The surface this minibinder covered on the phosphoribosyltransferase Apt ran from a tyrosine-bearing stretch of strands, across loops rich in aspartate, glycine and threonine, to a charged patch at the start of a helix. It offered the binder's three helices a mix of aromatic rings, exposed backbone and charged side chains.

The target sequence was: MSPSDSLSVLQDSLRDSPIIWKGDYPYFIHPISDGIPRMDADVLRATRDLIVEMVDWSKVDLVVSIEAMGLPLLAAVGDATGKPTVVIRKRQYGMEGEVQVDVATGYSQSTTYINDIKPGERILIVDDVISTGGTLEPILATLEEMGVILQDIVIAIEKGEGRERLAKERPDWPIRTLARIDIIDGRVEILR

The starting binder was: NDEEEAKELIEELLRLLYILEEEGPRKNRELIRMTEDMIFDIAKQYIDDEDEEAKWFIWKLFK

In silico complex, binder last:
Amino acid sequence: MSPSDSLSVLQDSLRDSPIIWKGDYPYFIHPISDGIPRMDADVLRATRDLIVEMVDWSKVDLVVSIEAMGLPLLAAVGDATGKPTVVIRKRQYGMEGEVQVDVATGYSQSTTYINDIKPGERILIVDDVISTGGTLEPILATLEEMGVILQDIVIAIEKGEGRERLAKERPDWPIRTLARIDIIDGRVEILR
Amino acid sequence: NDEEEAKELIEELLRLLYILEEEGPRKNRELIRMTEDMIFDIAKQYIDDEDEEAKWFIWKLFK
């Protein structure tokens, strides 16, 4: 499947996203971001193929994602490329070298724990969604402080202003997204 | 109670956030970020760690 065909598959699935409302604020629901509705295998394959095609795998030692909804993408990419994978967990294990990440923007329920990522390793980060960037930013900062090389960062769905803000503040962080959306008149619209 | 008042205020701020986004996210970038930060600050202080529904909406928004 060509890259343009893969992108269309992802975009069409996003256009079909159900919307739920919290008061007057709309939330899109999608298998990549939420695990529901059910994931069509073509959507997962298309999204995997887009990530695999855009990354220079000769420069990647390890693929990393954050639980929970980055994990289907992590598994698909790891299997397709043969690269090792590791998960940033929301559970503390207490293993040697474990690093805790607190959300610096005041979202305390986003505490995560980094294990088995070493200084000097060149990592690809794969995740499902970036919105404000409030959860991703402190994780990236901590990995950088550990001496890990942020070789590439690929997020499937961009909704909101967080990616653009981070690109302005940290142009050295190579954050890329596959699809940018907004919710207009109660429906998902593809912006890019 | 304090948590219920916080949820009401968050809902009002979500309404404001959507209005700002609809009006123009580039035009309102600073106000959008301020509104998001207010939602986060209120949630951190007043939303019970065990309130899974409230956490889901906040988490989904601020990912």

Structures and outcomes alike were computed rather than measured, with binding assessed from the interface of each predicted complex. Every step made one or more substitutions in the template, meaning the best binder up to that point.

The first step was I58->M, in the binder's third helix, where the isoleucine rested against target Y107. Introducing it brought no real shift in predicted binding. Methionine leaned on the same tyrosine, suggesting that either hydrophobic side chain could serve. Polar contacts also appeared along the binder's first helix without changing the verdict, and the starting design remained the template.

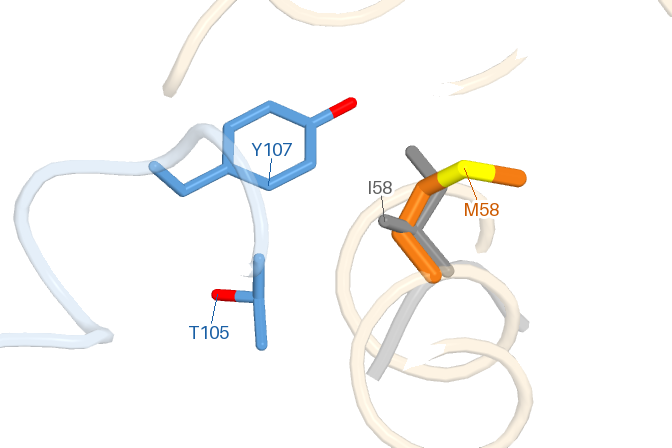
I58->M beside target T105 and Y107, with the old side chain in gray, the new one in orange and target residues in blue. Dashes in these pictures mark polar contacts in a single prediction; a bond that most other predictions lack is treated as absent in the text.

E52->D shortened an acidic side chain in the same helix, one that had no lasting contact with the target. Checked in silico, it looked like a wash. The aspartate found no partner either, which probably explains the indifference. A salt bridge formed elsewhere, between binder E21 and target K159, but the substitution was not kept.

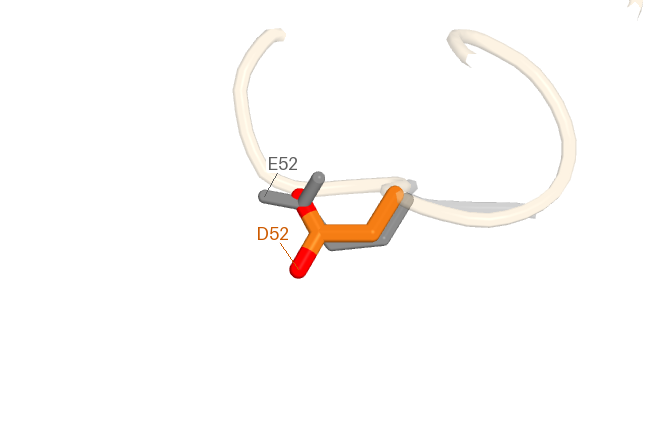
E52->D, with no target residue near enough to be drawn.

In the first helix, L14->I exchanged a leucine lying against target Y25 for its isomer. Applied to this binder, it was predicted to be highly detrimental to binding. Isoleucine still touched Y25, but binder L17 lost its own contact with that ring. Isoleucine branches closer to the backbone and suits a helix less well than leucine, so it may have upset the shared packing around the tyrosine. The template kept L14.

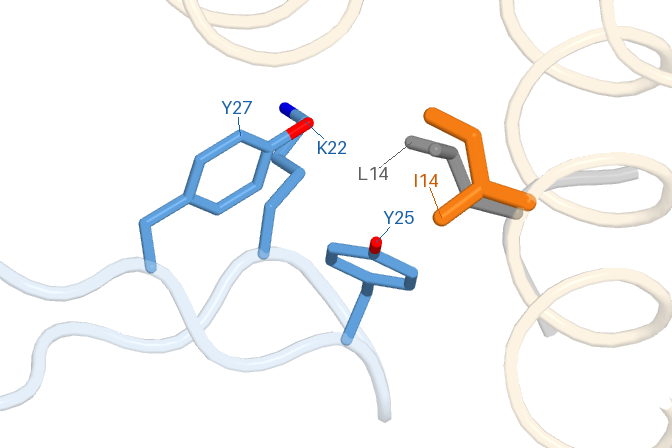
L14->I with target K22, Y25 and Y27.

The next step was E11->S + K63->S. Binder E11, in the first helix, only grazed target K22. The terminal K63 formed salt bridges with target D127 and D128, lay against V129, and made backbone hydrogen bonds with S131 and G133. The computed binding call for the pair was a large loss. Neither serine held a steady contact, and the binder sat differently on the target. Losing the lysine's hold on the acidic loop is a plausible cause, though the substitutions were not tested separately. Both were dropped.

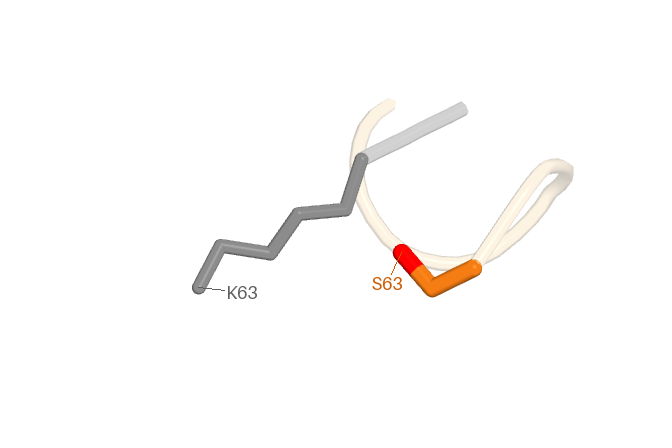
K63->S, with the old binder laid onto the new pose and no target residue close enough to draw.

R33->T changed a second-helix arginine in mixed surroundings: it formed a salt bridge with target E169 while pressing against the like-charged target R165. With threonine installed, the design was predicted to be an inferior binder. The short side chain made no steady contact with the target. Apparently the arginine's salt bridge and packing outweighed any repulsion, and R33 stayed.

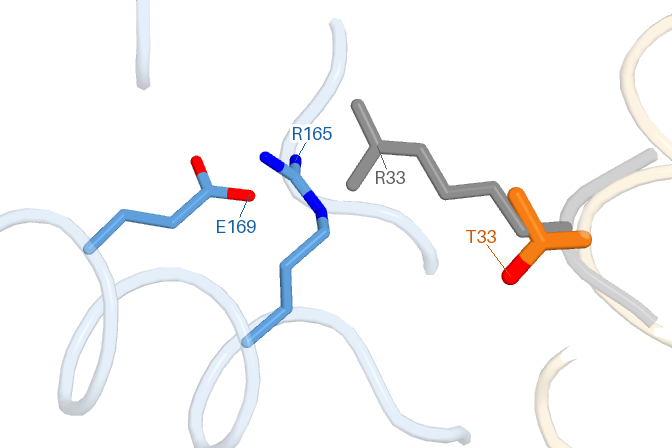
R33->T near target R165 and E169.

K63->R returned to the terminal lysine, with its salt bridges to target D127 and D128. For this binder, the substitution was modelled as roughly binding-neutral. Arginine lacked those bridges but still lay against target V129 and made backbone hydrogen bonds with S131, T132 and G133. This hints that staying seated in the loop mattered more than the particular charge pairs, although contacts shifted elsewhere too. The template retained lysine.

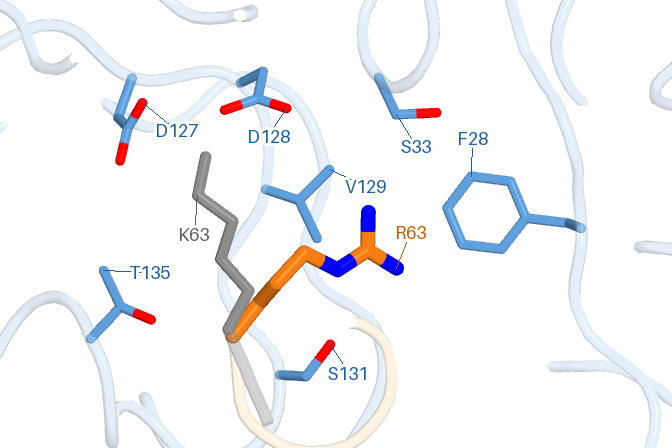
K63->R among target residues including D127, D128, V129 and S131.

E36->I put a hydrophobic side chain in place of a second-helix glutamate that rested on target T132. Introducing it gave a decline in predicted binding. Isoleucine touched the same threonine, and the binder even gained some packing elsewhere, so the contacts did not explain the result. It was set aside.

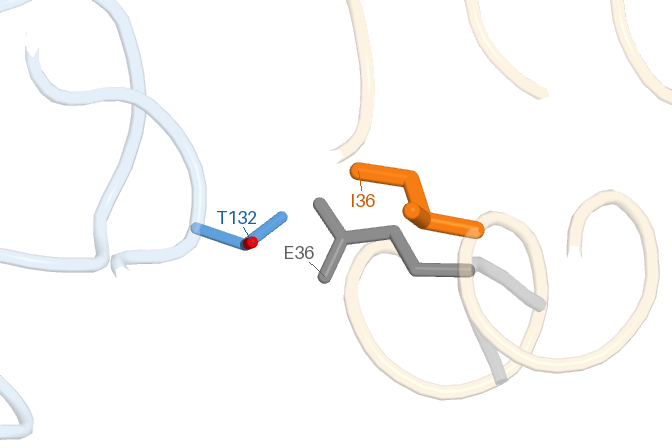
E36->I next to target T132.

E36->A + L61->M trimmed that same glutamate beside target T132 and replaced a third-helix leucine that sat against target Y25. Checked in silico, the pair looked like a major downgrade. Alanine only brushed T132, while methionine left Y25 for glancing contacts with target Y27, S131 and T132. Looser packing at either site could have been responsible, and neither substitution was carried forward.

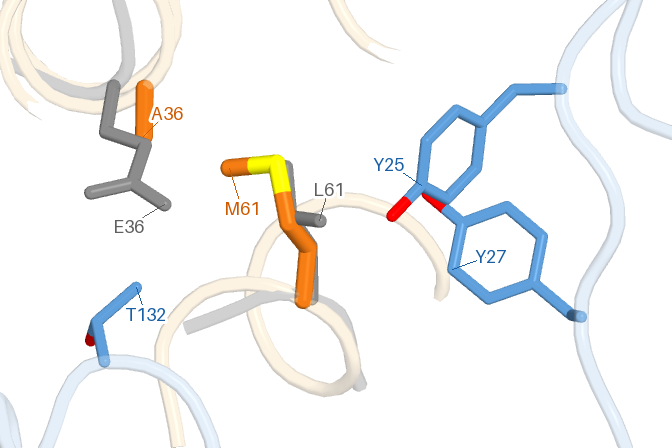
E36->A + L61->M with target Y25, Y27 and T132.

E36->D kept the charge of the glutamate on target T132 but shortened its reach by one carbon. Applied to the template, it was predicted to be detrimental to binding. Aspartate still touched T132, so again the contacts offered no clear cause. Both aspartate and isoleucine favor helices less than glutamate does, which may have contributed, though that would not account for the paired step with alanine. E36 remained.

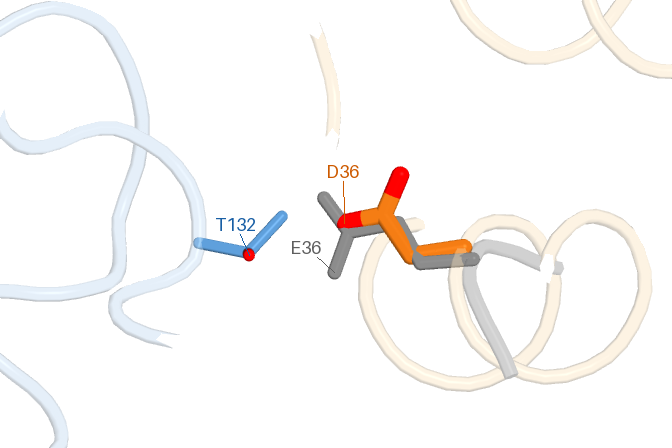
E36->D next to target T132.

Y18->H + K60->A involved the first and third helices. Binder Y18 lay against target Y25 and P26, while binder K60 ran along target Y27, hydrogen-bonded to the backbone of F28 and formed a salt bridge with D34. The predicted binding call was a loss. Neither new residue kept a steady contact, and the binder adopted another pose. The original side chains probably helped position it on the strands, but their shares could not be separated. The template was unchanged.

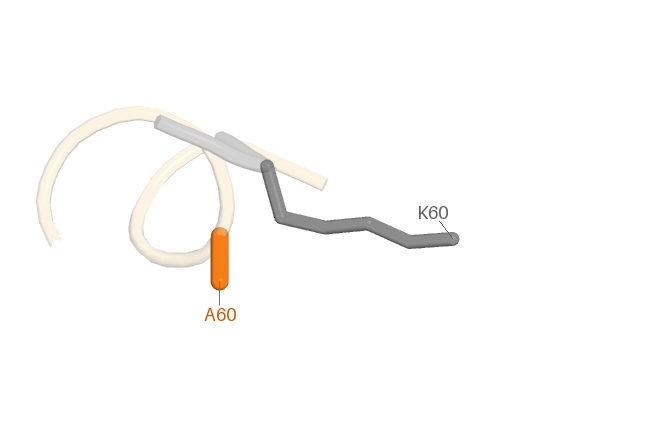
K60->A, with the old binder superimposed on the new pose and no target residue within drawing range.

F57->I replaced a third-helix phenylalanine nestled among target I20, K22 and Y27. With isoleucine installed, the design was expected to be a far inferior binder. The backbone hydrogen bond to Y27 and the contact with K22 survived, but packing against I20 and Y27 disappeared. The smaller side chain seemingly could not span the patch that the flat ring had covered, so F57 was retained.

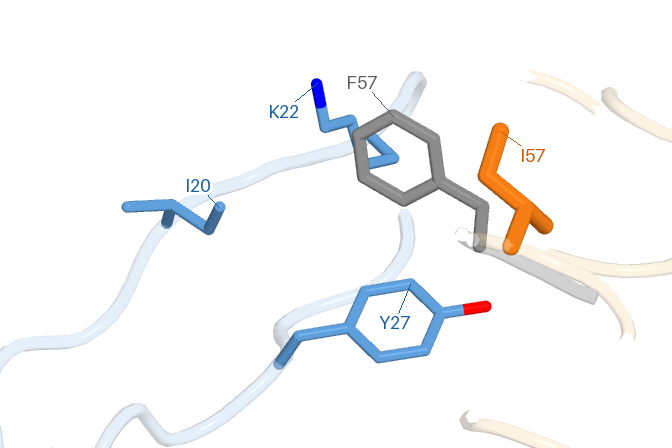
F57->I with target I20, K22 and Y27.

R29->K + D41->S altered the second helix, where R29 formed salt bridges with target E161 and E164 and D41 had no regular target partner. For this binder, the pair was predicted to be about neutral. Lysine lost those bridges and sat near the like-charged target K168, while serine stayed out of contact. Either the bridges contributed little or something offset them, perhaps the new pairing of binder E21 with target K159. The pair was not adopted.

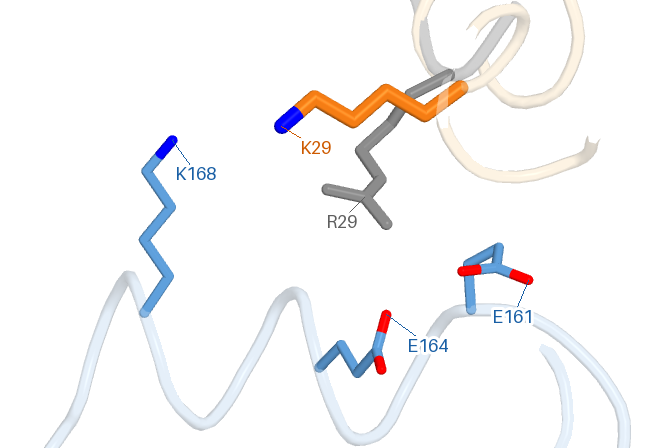
R29->K near target E161, E164 and K168.

K60->Y placed an aromatic ring where lysine had engaged target Y27, the F28 backbone and D34. Introducing it produced a steep decline in predicted binding. The binder could not be placed reliably on the target, so there were no new contacts to interpret. Tyrosine, like the alanine tried earlier, cannot form a salt bridge with D34, which suggests that this site preferred a slender, positive side chain. K60 stayed.

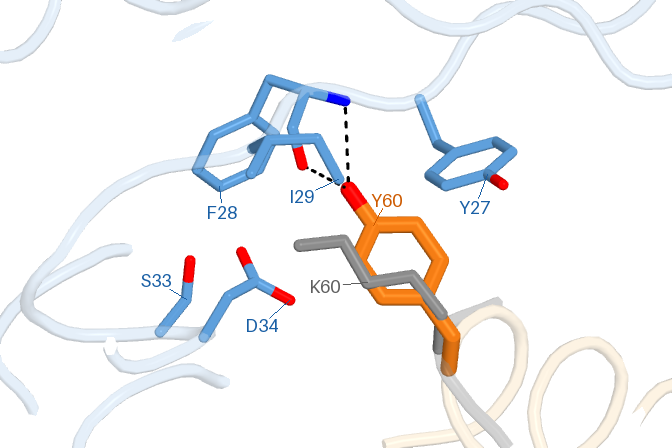
K60->Y with target Y27, F28, I29, S33 and D34.

P25->R changed the loop between the binder's first and second helices, where proline touched target E161. Checked in silico, it looked like an upgrade. Arginine lay against target E161 and D182 and formed salt bridges with them, despite the nearby positive charge of target K159. A long, basic side chain likely made use of acids with which proline could not pair. Binder E22 and E52 also gained hydrogen bonds, to target D185 and Q109 respectively, and this design became the template.

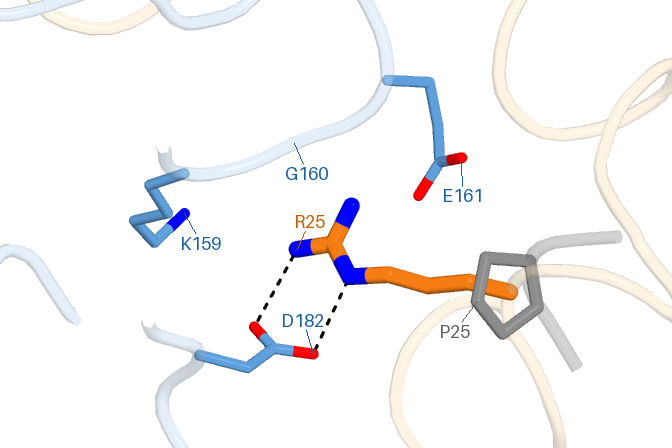
P25->R with target K159, G160, E161 and D182.

E22->Q swapped an acid for its amide in the first helix. The glutamate hydrogen-bonded to the backbone of target D185, close to that residue's negative side chain. Applied to the new template, the substitution was predicted to be beneficial for binding. Glutamine hydrogen-bonded to the backbone of target I183, and the likely advantage was shedding the repulsion while keeping a polar group that could bond to the main chain. Q22 was carried forward alongside R25.

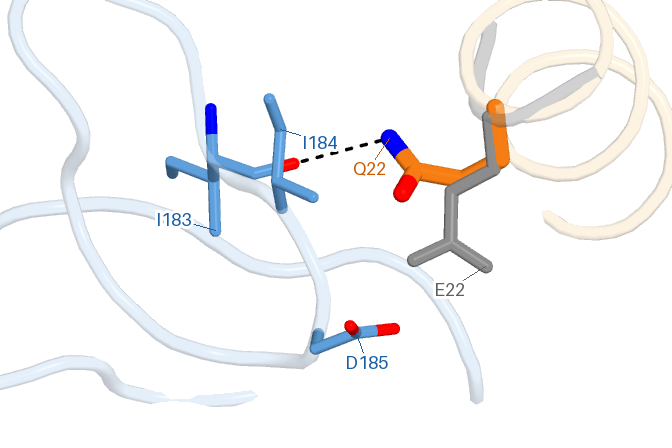
E22->Q beside target I183, I184 and D185.

K55->Q + W59->R reworked the third helix. Binder K55 had rested against target Y107 and Q109, and binder W59 against target Y107, S110 and T135. The computed binding call was a gain. Q55 made no steady contact and R59 settled against target Q109. Meanwhile the second helix engaged target Y107: binder E36 traded target T132 for the tyrosine, and binder D37 hydrogen-bonded to it. That rearrangement may have outweighed the lost contacts, including the salt bridge from binder R25 to target E161. Neither substitution could be credited alone, and both entered the template.

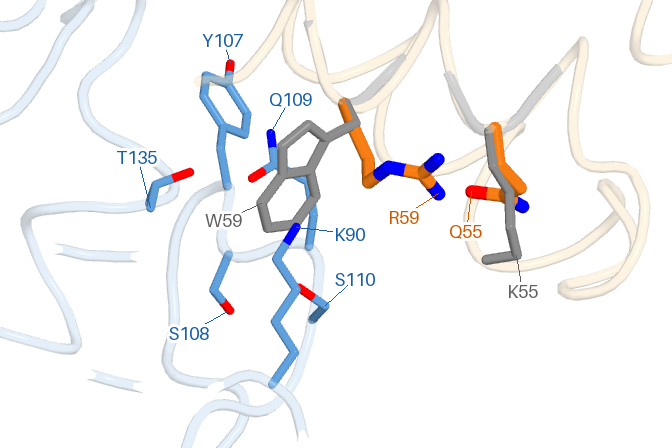
K55->Q + W59->R among target residues including Y107, Q109, S110 and T135.

L14->F + F40->K enlarged the first-helix leucine on target Y25 and put a charge in place of a second-helix phenylalanine lying across target G106, Y107 and S108. With both installed, the design was predicted to be an inferior binder. F14 still touched Y25, but K40 reached only Y107. Binder A43 and K44 picked up contacts with that loop, while binder E36 lost its packing there and D37 its backbone hydrogen bond. Poorer coverage of the loop or crowding at Y25 could explain the decline, and the pair was rejected.

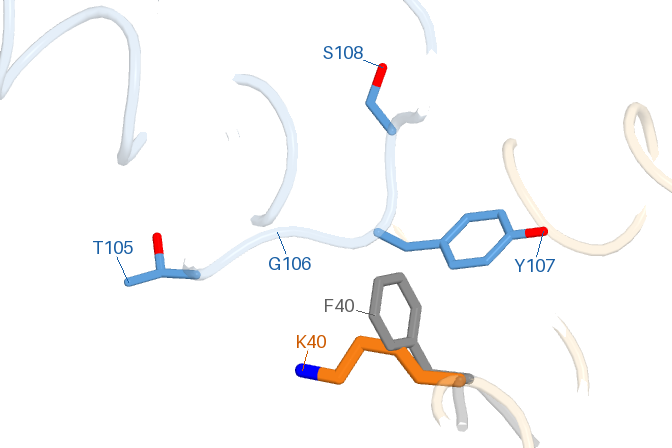
F40->K with target T105, G106, Y107 and S108.

The best design overall therefore carried E22->Q + P25->R + K55->Q + W59->R. It was predicted to bind far better than the starting design, and its interface was modelled with confidence.

Its sequence was: NDEEEAKELIEELLRLLYILEQEGRRKNRELIRMTEDMIFDIAKQYIDDEDEEAQWFIRKLFK

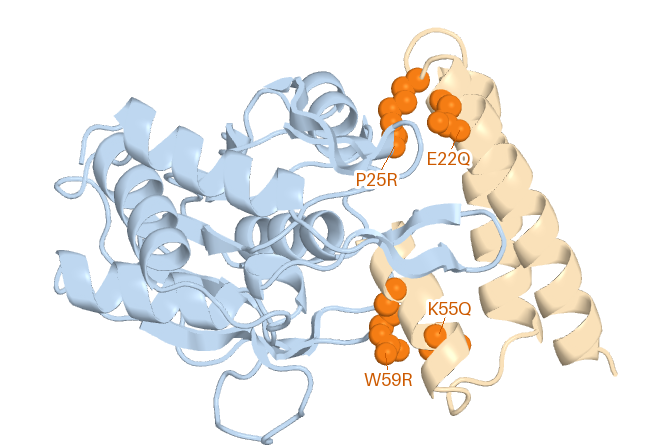
The whole final complex, with the target in pale blue, the binder in pale orange and the side chains that differ from the start as orange spheres.

On this target's strands, the predictions favored closely fitted hydrophobic side chains: binder L14, L17, Y18 and L61 around target Y25, and an aromatic F57 across target I20, K22 and Y27. They favored lysine at binder position 60, reaching target D34, and a long basic residue at 63, either lysine or arginine, with its backbone bonded to the loop around target G133. In the binder's second helix, arginine at 33 and glutamate at 36 fared better than their replacements, and E36, D37 and F40 gathered around target Y107 in the design carrying the Q55 and R59 pair.

Along the acidic edge at target D182 and D185, the predictions preferred a positive side chain at binder position 25 and a neutral hydrogen-bonding one at 22. They argued against leaving an acid beside target D185, against putting beta-branched residues at binder positions 14, 33, 36 or 57, and against trading the lysine at 60 for a bulky, uncharged ring.